# Shaping a minibinder against the UPF0125 protein MRBBS_3357

A tyrosine on one strand of the UPF0125 protein MRBBS_3357, from Gammaproteobacteria, offered an aromatic surface amid charged neighbors. An 85-residue minibinder was modelled against this site.

Target sequence: MSIRIEVAYALPERQEIVTVDVPEGTSVLGAVKASSICVRFPGLDPDNADMGIFGKAIKQPGQHEVQEGDRIELYRPLMIDPKQARLNRAKKQ

Starting binder sequence: SKEQARRIEKAAPKIIKIFENLAEKVENGETKGYLELMVKTVKEVPEALAGLVDDVESLRPDDPPAILFLAQKIIINGLAIRQRQ

Predicted starting complex, target first:
């Protein structure tokens, strides 16, 4: 059985949602790789992107099974500046 | 619902202020672009906050990584709303 999934990604200048049909049992990561989103955004690396469904982060995209009508969202690790990033790392200690 | 709409109405100015203040401090052009796009999204499609109001209400202004993560969710929600209409 095929189910229909959406995959969304946004850059400041370009935002897209694409659809893909995948077999039941397909993981979040599997659905992203099966979609056209990575071809449309060549700089996107699905193995190193944070992912969510309807705004909720998915801890293990390679294990989480998608459901009919899910919208997978790919997030970028955005940079602030070197000083702030250094301060944030210190707090984690 | 009327309760959801009221919470969104109260959350929108808070999140806009947090994002505008951070955008003034950020030197990275891509990151600044995301913050500006998020502000535009909330102003044009406040319903983009639906499902994220708890996150907005609990957001700390001194947590830039959380702010940037939420900004991306808001942008995508706004896009999804416009495409479904």
């Amino acid at each position: 059985m095929s189910i229909r999934i959406e995959v969304a990604y946004a850059l400041p200048e370009r935002q897209e949602i694409v659809t893909v049909d995948v077999p039941e049992g397909t993981s979040v990561l599997g659905a992203v790789k099966a979609s056209s989103i990575c071809v449309r955004f060549p700089g996107l690396d699905p193995d190193n992107a944070d992912m969510g469904i309807f705004g909720k982060a998915i801890k293990q995209p390679g294990q989480h099974e998608v459901q009919e009508g899910d919208r997978i969202e790919l997030y970028r690790p955005l940079m602030i500046d070197p000083k702030q990033a250094r301060l944030n790392r210190a707090k984690k200690q | 619902s009327k309760e959801q709409a009221r919470r969104i109405e109260k959350a929108a100015p808070k999140i806009i202020k947090i994002f505008e203040n951070l955008a003034e401090k950020v030197e990275n052009g891509e990151t600044k672009g995301y913050l500006e796009l998020m502000v535009k999204t909330v102003k044009e499609v406040p319903e983009a906050l639906a499902g994220l109001v708890d996150d907005v209400e609990s957001l700390r202004p001194d947590d830039p990584p959380a702010i940037l993560f939420l900004a991306q969710k808001i942008i995508i929600n706004g896009l999804a709303i416009r495409q479904r209409q």

Every structure, gain, loss and tie described here was computed rather than measured.

The binder's helix 5 crossed that tyrosine, target Y75, and reached target I17 and R71, while helix 2 lay against target P12 and L78. Each round changed the parent, the best binder up to that point, and only an improvement replaced it.

## Where helices 2 and 5 met the target

In round 1, L to M at position 37 appeared detrimental to predicted binding. Binder L37 had rested against target P12 and Q15, whereas methionine reached only P12. The flexible, unbranched chain may have filled this spot less snugly.

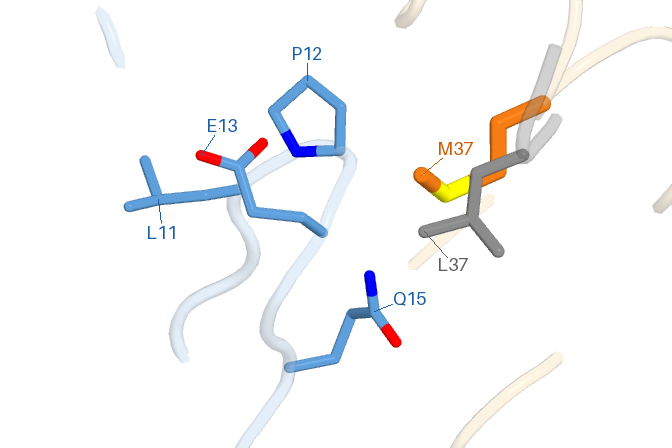
L to M at position 37 beside target P12 and Q15, with the old side chain gray, the new one orange and target residues blue. Only one of the repeated predictions is pictured each time, with dashes for its possible hydrogen bonds; some don't hold up in repeat predictions, and the text doesn't count them.

Round 2 tried A to F at position 80, and modelled binding moved neither up nor down. Alanine had touched only target R71, and the ring added target E6, A8 and I17. However, binder N77 lost its hydrogen bond to target R71, which perhaps offset the added surface.

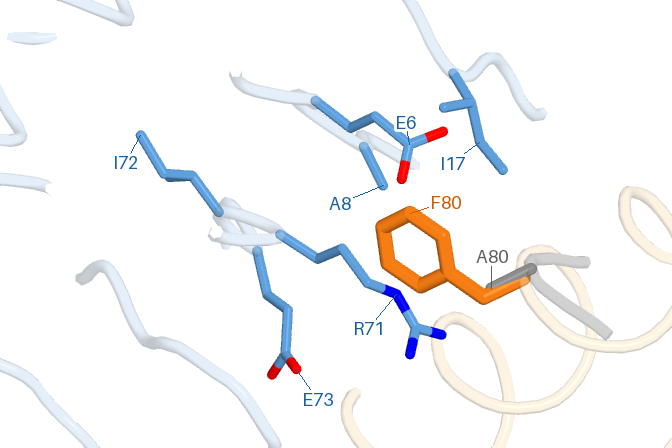
A to F at position 80, near target E6, A8, I17 and R71.

With L to F at position 37 in round 3, predicted binding dropped sharply. The variant could not be placed reliably on the target. A rigid ring may have fitted poorly where leucine had met target P12 and Q15.

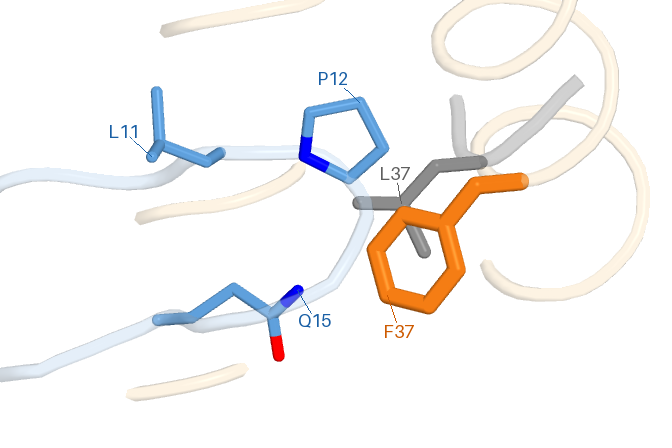
L to F at position 37, near target L11, P12 and Q15.

Round 4, Y to F at position 34, registered a fall in computed affinity. Binder Y34 had hydrogen-bonded to the backbone of target A10 and nestled among A10, L11, P12, R76 and L78. Phenylalanine, which lacks only the hydroxyl, kept just L78, suggesting that the hydroxyl helped seat the ring.

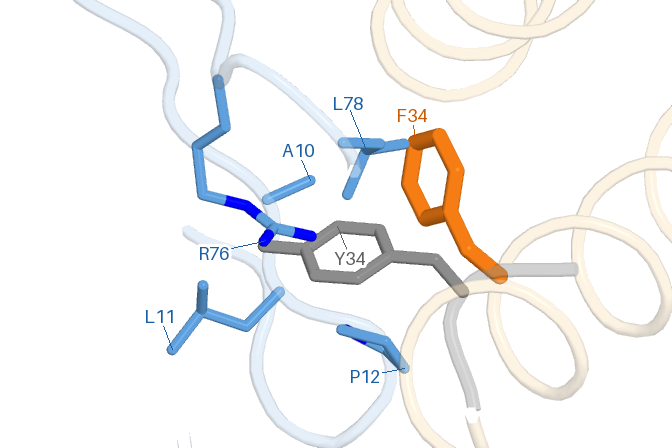
Y to F at position 34, among target A10, L11, P12, R76 and L78.

In round 5, I to K at position 76 was predicted to be highly unfavorable. Isoleucine had lain against target E73 and Y75, and lysine yielded no trustworthy complex. Despite the nearby glutamate, compact nonpolar packing probably mattered more here than an opposite charge.

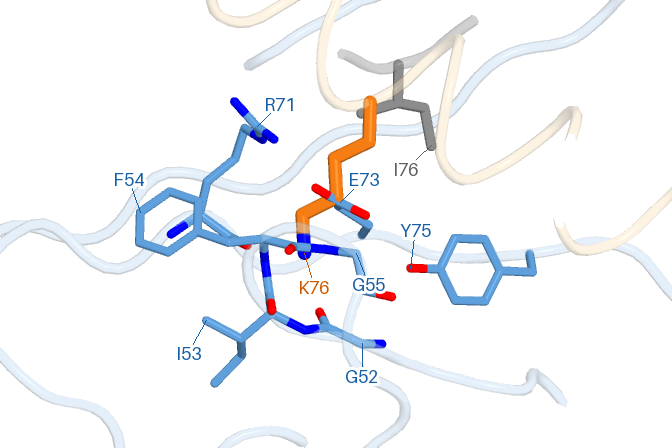
I to K at position 76, laid onto the parent's pose near target E73 and Y75.

Round 6 combined T to Y at position 31, Y to W at position 34 and N to W at position 77, and the predicted hold stayed about the same. Binder Y31 traded a hydrogen bond to the target M79 backbone for contact with L78. Binder W34 still touched target A10, L11 and P12 but lost the A10 hydrogen bond, R76 and L78. Binder W77 left target R71 to lie on F54 and G55 and bond to E73. Gains and losses may have balanced.

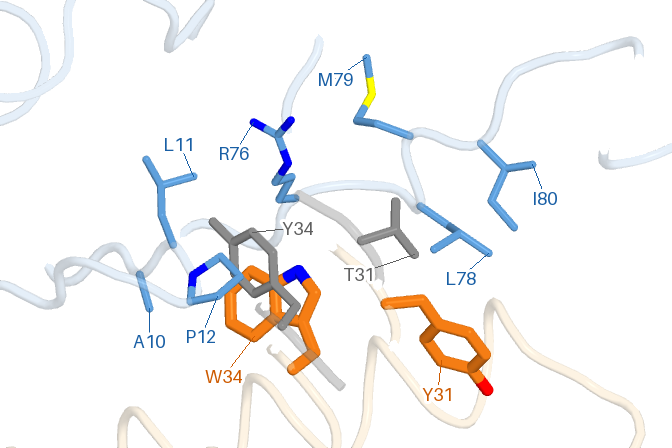
Y to W at position 34 and T to Y at position 31, near target A10, P12, L78 and M79.

In round 7, Y to L at position 34, Q to D at position 72 and N to E at position 77 appeared very detrimental to predicted binding. The original residues had hydrogen-bonded to target A10, R76 and R71, respectively. No dependable structure emerged, and the loss could not be assigned to any one change.

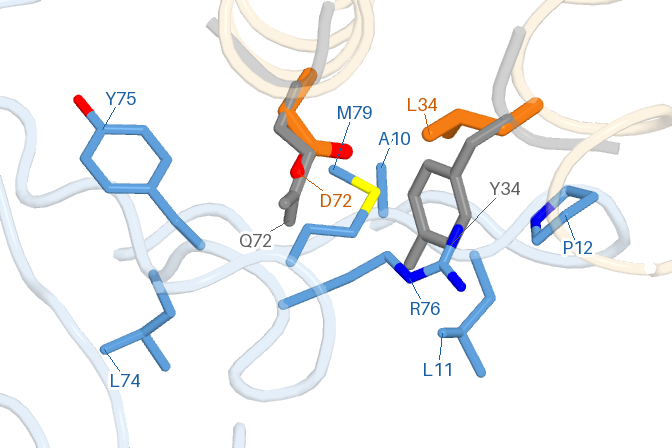
Y to L at position 34 and Q to D at position 72, near target A10, Y75 and R76.

After A to S at position 80 in round 8, modelled binding hardly moved. Serine hydrogen-bonded to target R71, and binder I76 picked up target A8. A new hydrogen bond often earns little, since both partners must give up water to form it.

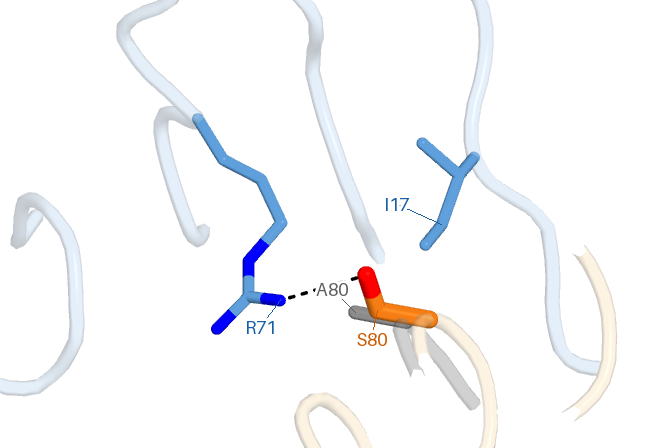
A to S at position 80, beside target I17 and R71.

## The target's L78 loop and nearby strands

Given T to H at position 31 in round 9, predicted binding rose greatly, and this variant replaced the starting design as parent. Histidine gave up threonine's hydrogen bond to the target M79 backbone and leaned on target L78, which binder E30 and Q72 released. Binder Y34 switched from packing against target R76 to hydrogen-bonding with it, and binder I76 reached target A8. The interface may have settled better overall, though these shifts did not clearly explain so large a gain.

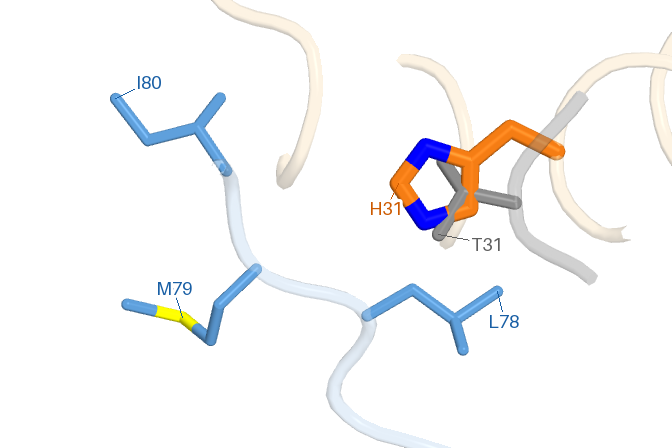
T to H at position 31, beside target L78, M79 and I80.

Round 10 brought G to Y at position 33, F to H at position 69 and L to Q at position 79, and computed affinity fell steeply. Binder Y33 settled on target P12, but binder H69 kept only Y75 of a target patch that had included D50, R76 and P77. Binder Q79 lost target E16, and binder L37 lost target Q15. Making two nonpolar contact residues polar may have contributed.

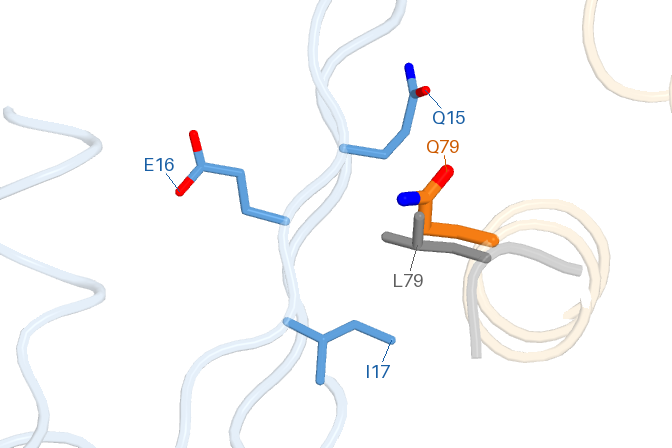
L to Q at position 79, along target Q15, E16 and I17.

In round 11, L to W at position 79 had essentially no predicted effect. Tryptophan kept target Q15 and I17, lost E16 and added a hydrogen bond to the Q15 backbone. This strand seemed to accept extra bulk without rewarding it.

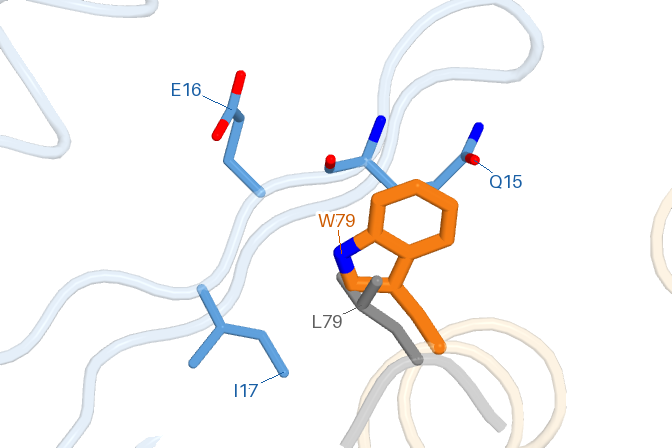
L to W at position 79, along target Q15, E16 and I17.

With E to R at position 30, L to P at position 79 and R to L at position 84 in round 12, the predicted hold loosened drastically. No credible bound arrangement was found. Binder E30 had formed a salt bridge with target R76, so charge reversal could have caused repulsion, while proline could have distorted helix 5.

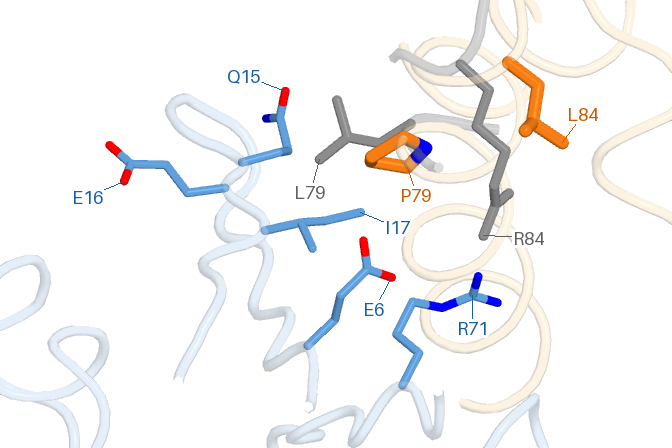
L to P at position 79 and R to L at position 84, laid onto the parent's pose near target E6, Q15, I17 and R71.

## Helix 5, from target Y75 to I17

In round 13, F to L at position 69 appeared beneficial to predicted binding, and it joined H31 in the parent. Phenylalanine had spread over target D50, Y75, R76 and P77, whereas leucine touched only Y75. Histidine had shown the same footprint in round 10, so contacts alone did not explain the gain. An aliphatic chain may simply have fitted the tyrosine more comfortably.

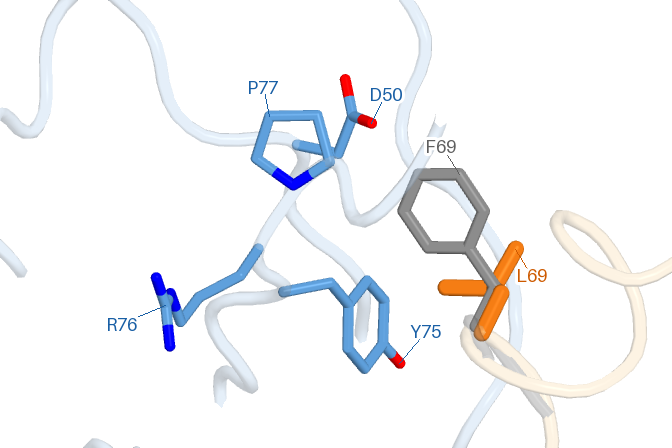
F to L at position 69, near target D50, Y75, R76 and P77.

Round 14 tried R to E at position 84, and modelled binding moved in neither direction. In this parent, binder R84 formed a salt bridge with target E6. Glutamate found no lasting partner, while binder H31 gained target I80. That peripheral bridge was probably worth little.

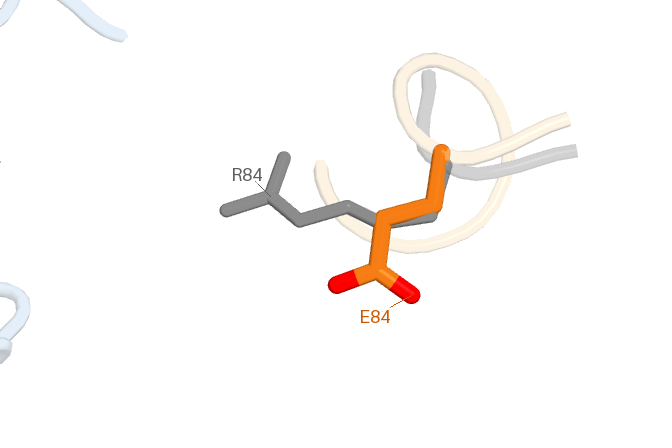
R to E at position 84, with the parent laid onto the variant's pose.

Given K to E at position 25, A to T at position 50 and Q to R at position 83 in round 15, predicted binding stayed level. The backbone of binder E25 hydrogen-bonded to target N88, and binder T50 stayed out of the interface. Binder R83 lay against target I17, which glutamine had only grazed, and bonded to its backbone. These outlying contacts apparently added little.

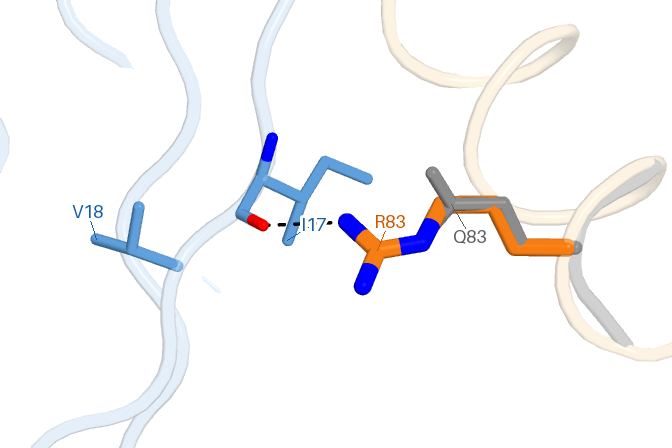
Q to R at position 83 near target I17 and V18, with the parent laid onto the variant's pose.

## Around target P12, F54 and L78

Round 16, Y to L at position 34, registered a large fall in computed affinity. Leucine kept target L11 and P12 but lost the hydrogen bonds to A10 and R76 and the packing against A10 and L78. Binder Q72 also stopped packing against target R76. Together with round 4, this suggested that both ring and hydroxyl mattered.

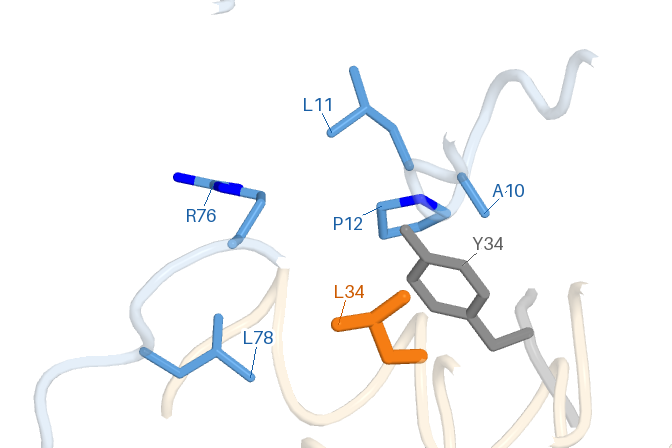
Y to L at position 34, among target A10, L11, P12, R76 and L78.

In round 17, Y to W at position 34, L to V at position 37 and L to H at position 68 were together predicted to be unfavorable. Binder W34 lacked tyrosine's hydrogen bonds, and binder V37 fell short of target Q15. Binder H68 added target P77 and a bond to the R76 backbone, apparently too little to compensate.

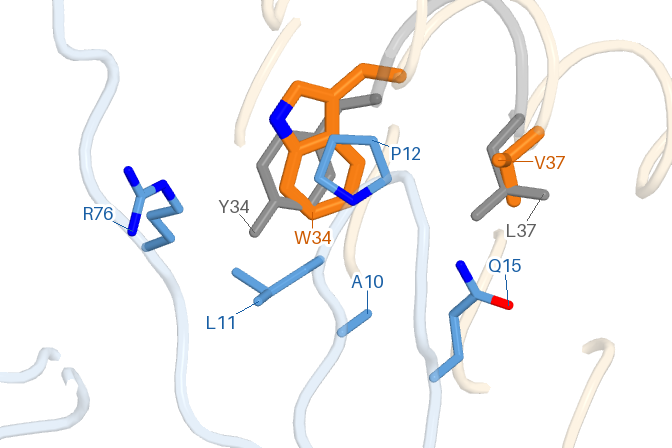
Y to W at position 34 and L to V at position 37 near target A10, P12 and Q15, with the parent laid onto the variant's pose.

With F to G at position 19, L to R at position 37 and N to F at position 77 in round 18, the predicted hold tightened, and all three entered the parent. Binder position 19 had no stable contact with the target before or after. Binder R37 exchanged leucine's packing for a hydrogen bond to the target P12 backbone, while binder I75 took up target Q15 and binder H31 reached target M79. Binder F77 replaced a hydrogen bond to target R71 with packing across F54, G55 and R71. That aromatic contact was a plausible contributor, but no change was tested alone.

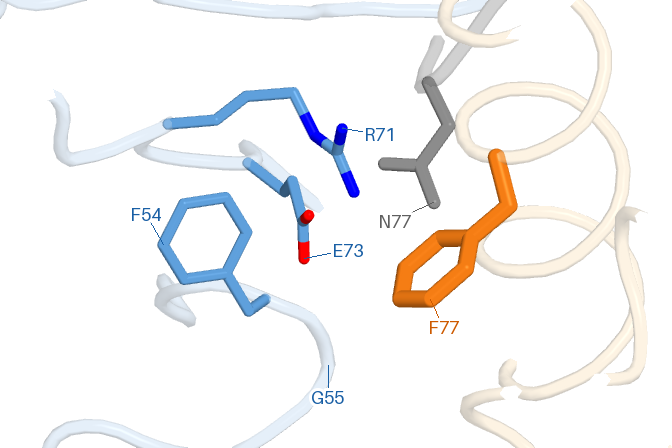
N to F at position 77, near target F54, G55, R71 and E73.

In round 19, G to I at position 33, L to W at position 68 and F to Q at position 77 appeared detrimental to predicted binding. Binder I33 met target P12 and E13, and binder W68 bonded to the backbone of target R76 and P77. Binder Q77 restored the hydrogen bond to target R71 but left F54 and G55. Binder Y34 and P64 also lost target L78 and I80, respectively, so lost packing may have outweighed the new bonds.

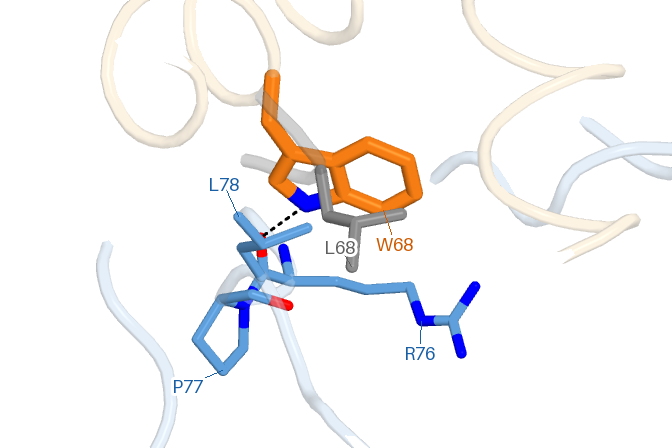
L to W at position 68, beside target R76, P77 and L78.

## The interface as a whole

The best design came from round 18 and carried G19, H31, R37, L69 and F77. Its modelled interface was confident, and its predicted binding was far better than the starting design's.

Final binder sequence: SKEQARRIEKAAPKIIKIGENLAEKVENGEHKGYLERMVKTVKEVPEALAGLVDDVESLRPDDPPAILLLAQKIIIFGLAIRQRQ

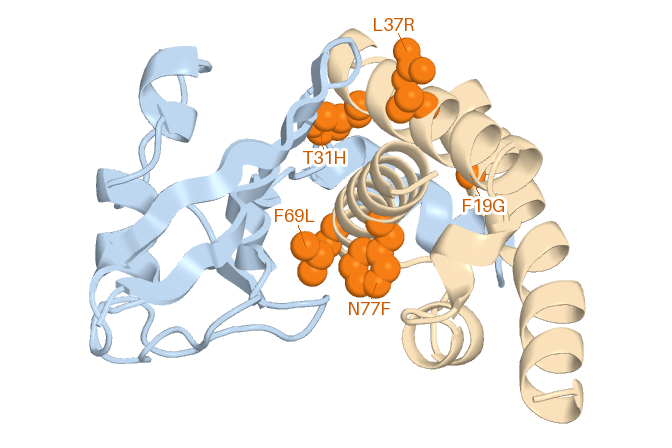
The final complex, with the target pale blue, the binder pale orange and side chains that differ from the start as orange spheres.

On helix 2, the predictions favored tyrosine at position 34, bonded to target A10 and R76, and histidine at position 31 against the target's L78 loop. Binder E30 kept its salt bridge with target R76, though it was never varied alone. At position 37, leucine beat methionine and phenylalanine, and arginine did well as part of a combination.

On helix 5, they favored nonpolar side chains: leucine at position 69 on target Y75, isoleucine at 76 by target A8 and E73, leucine or tryptophan at 79 along target Q15 and I17, and possibly phenylalanine at 77 against target F54. Binder Q72 and K73 supplied hydrogen bonds to the target backbone, while changes at positions 80, 83 and 84 made little difference.

The predictions argued against removing the hydroxyl or ring of binder Y34 and against lysine at position 76. Less certainly, because these came in combinations, they also disfavored reversing the charge at position 30 and placing glutamine or proline at position 79.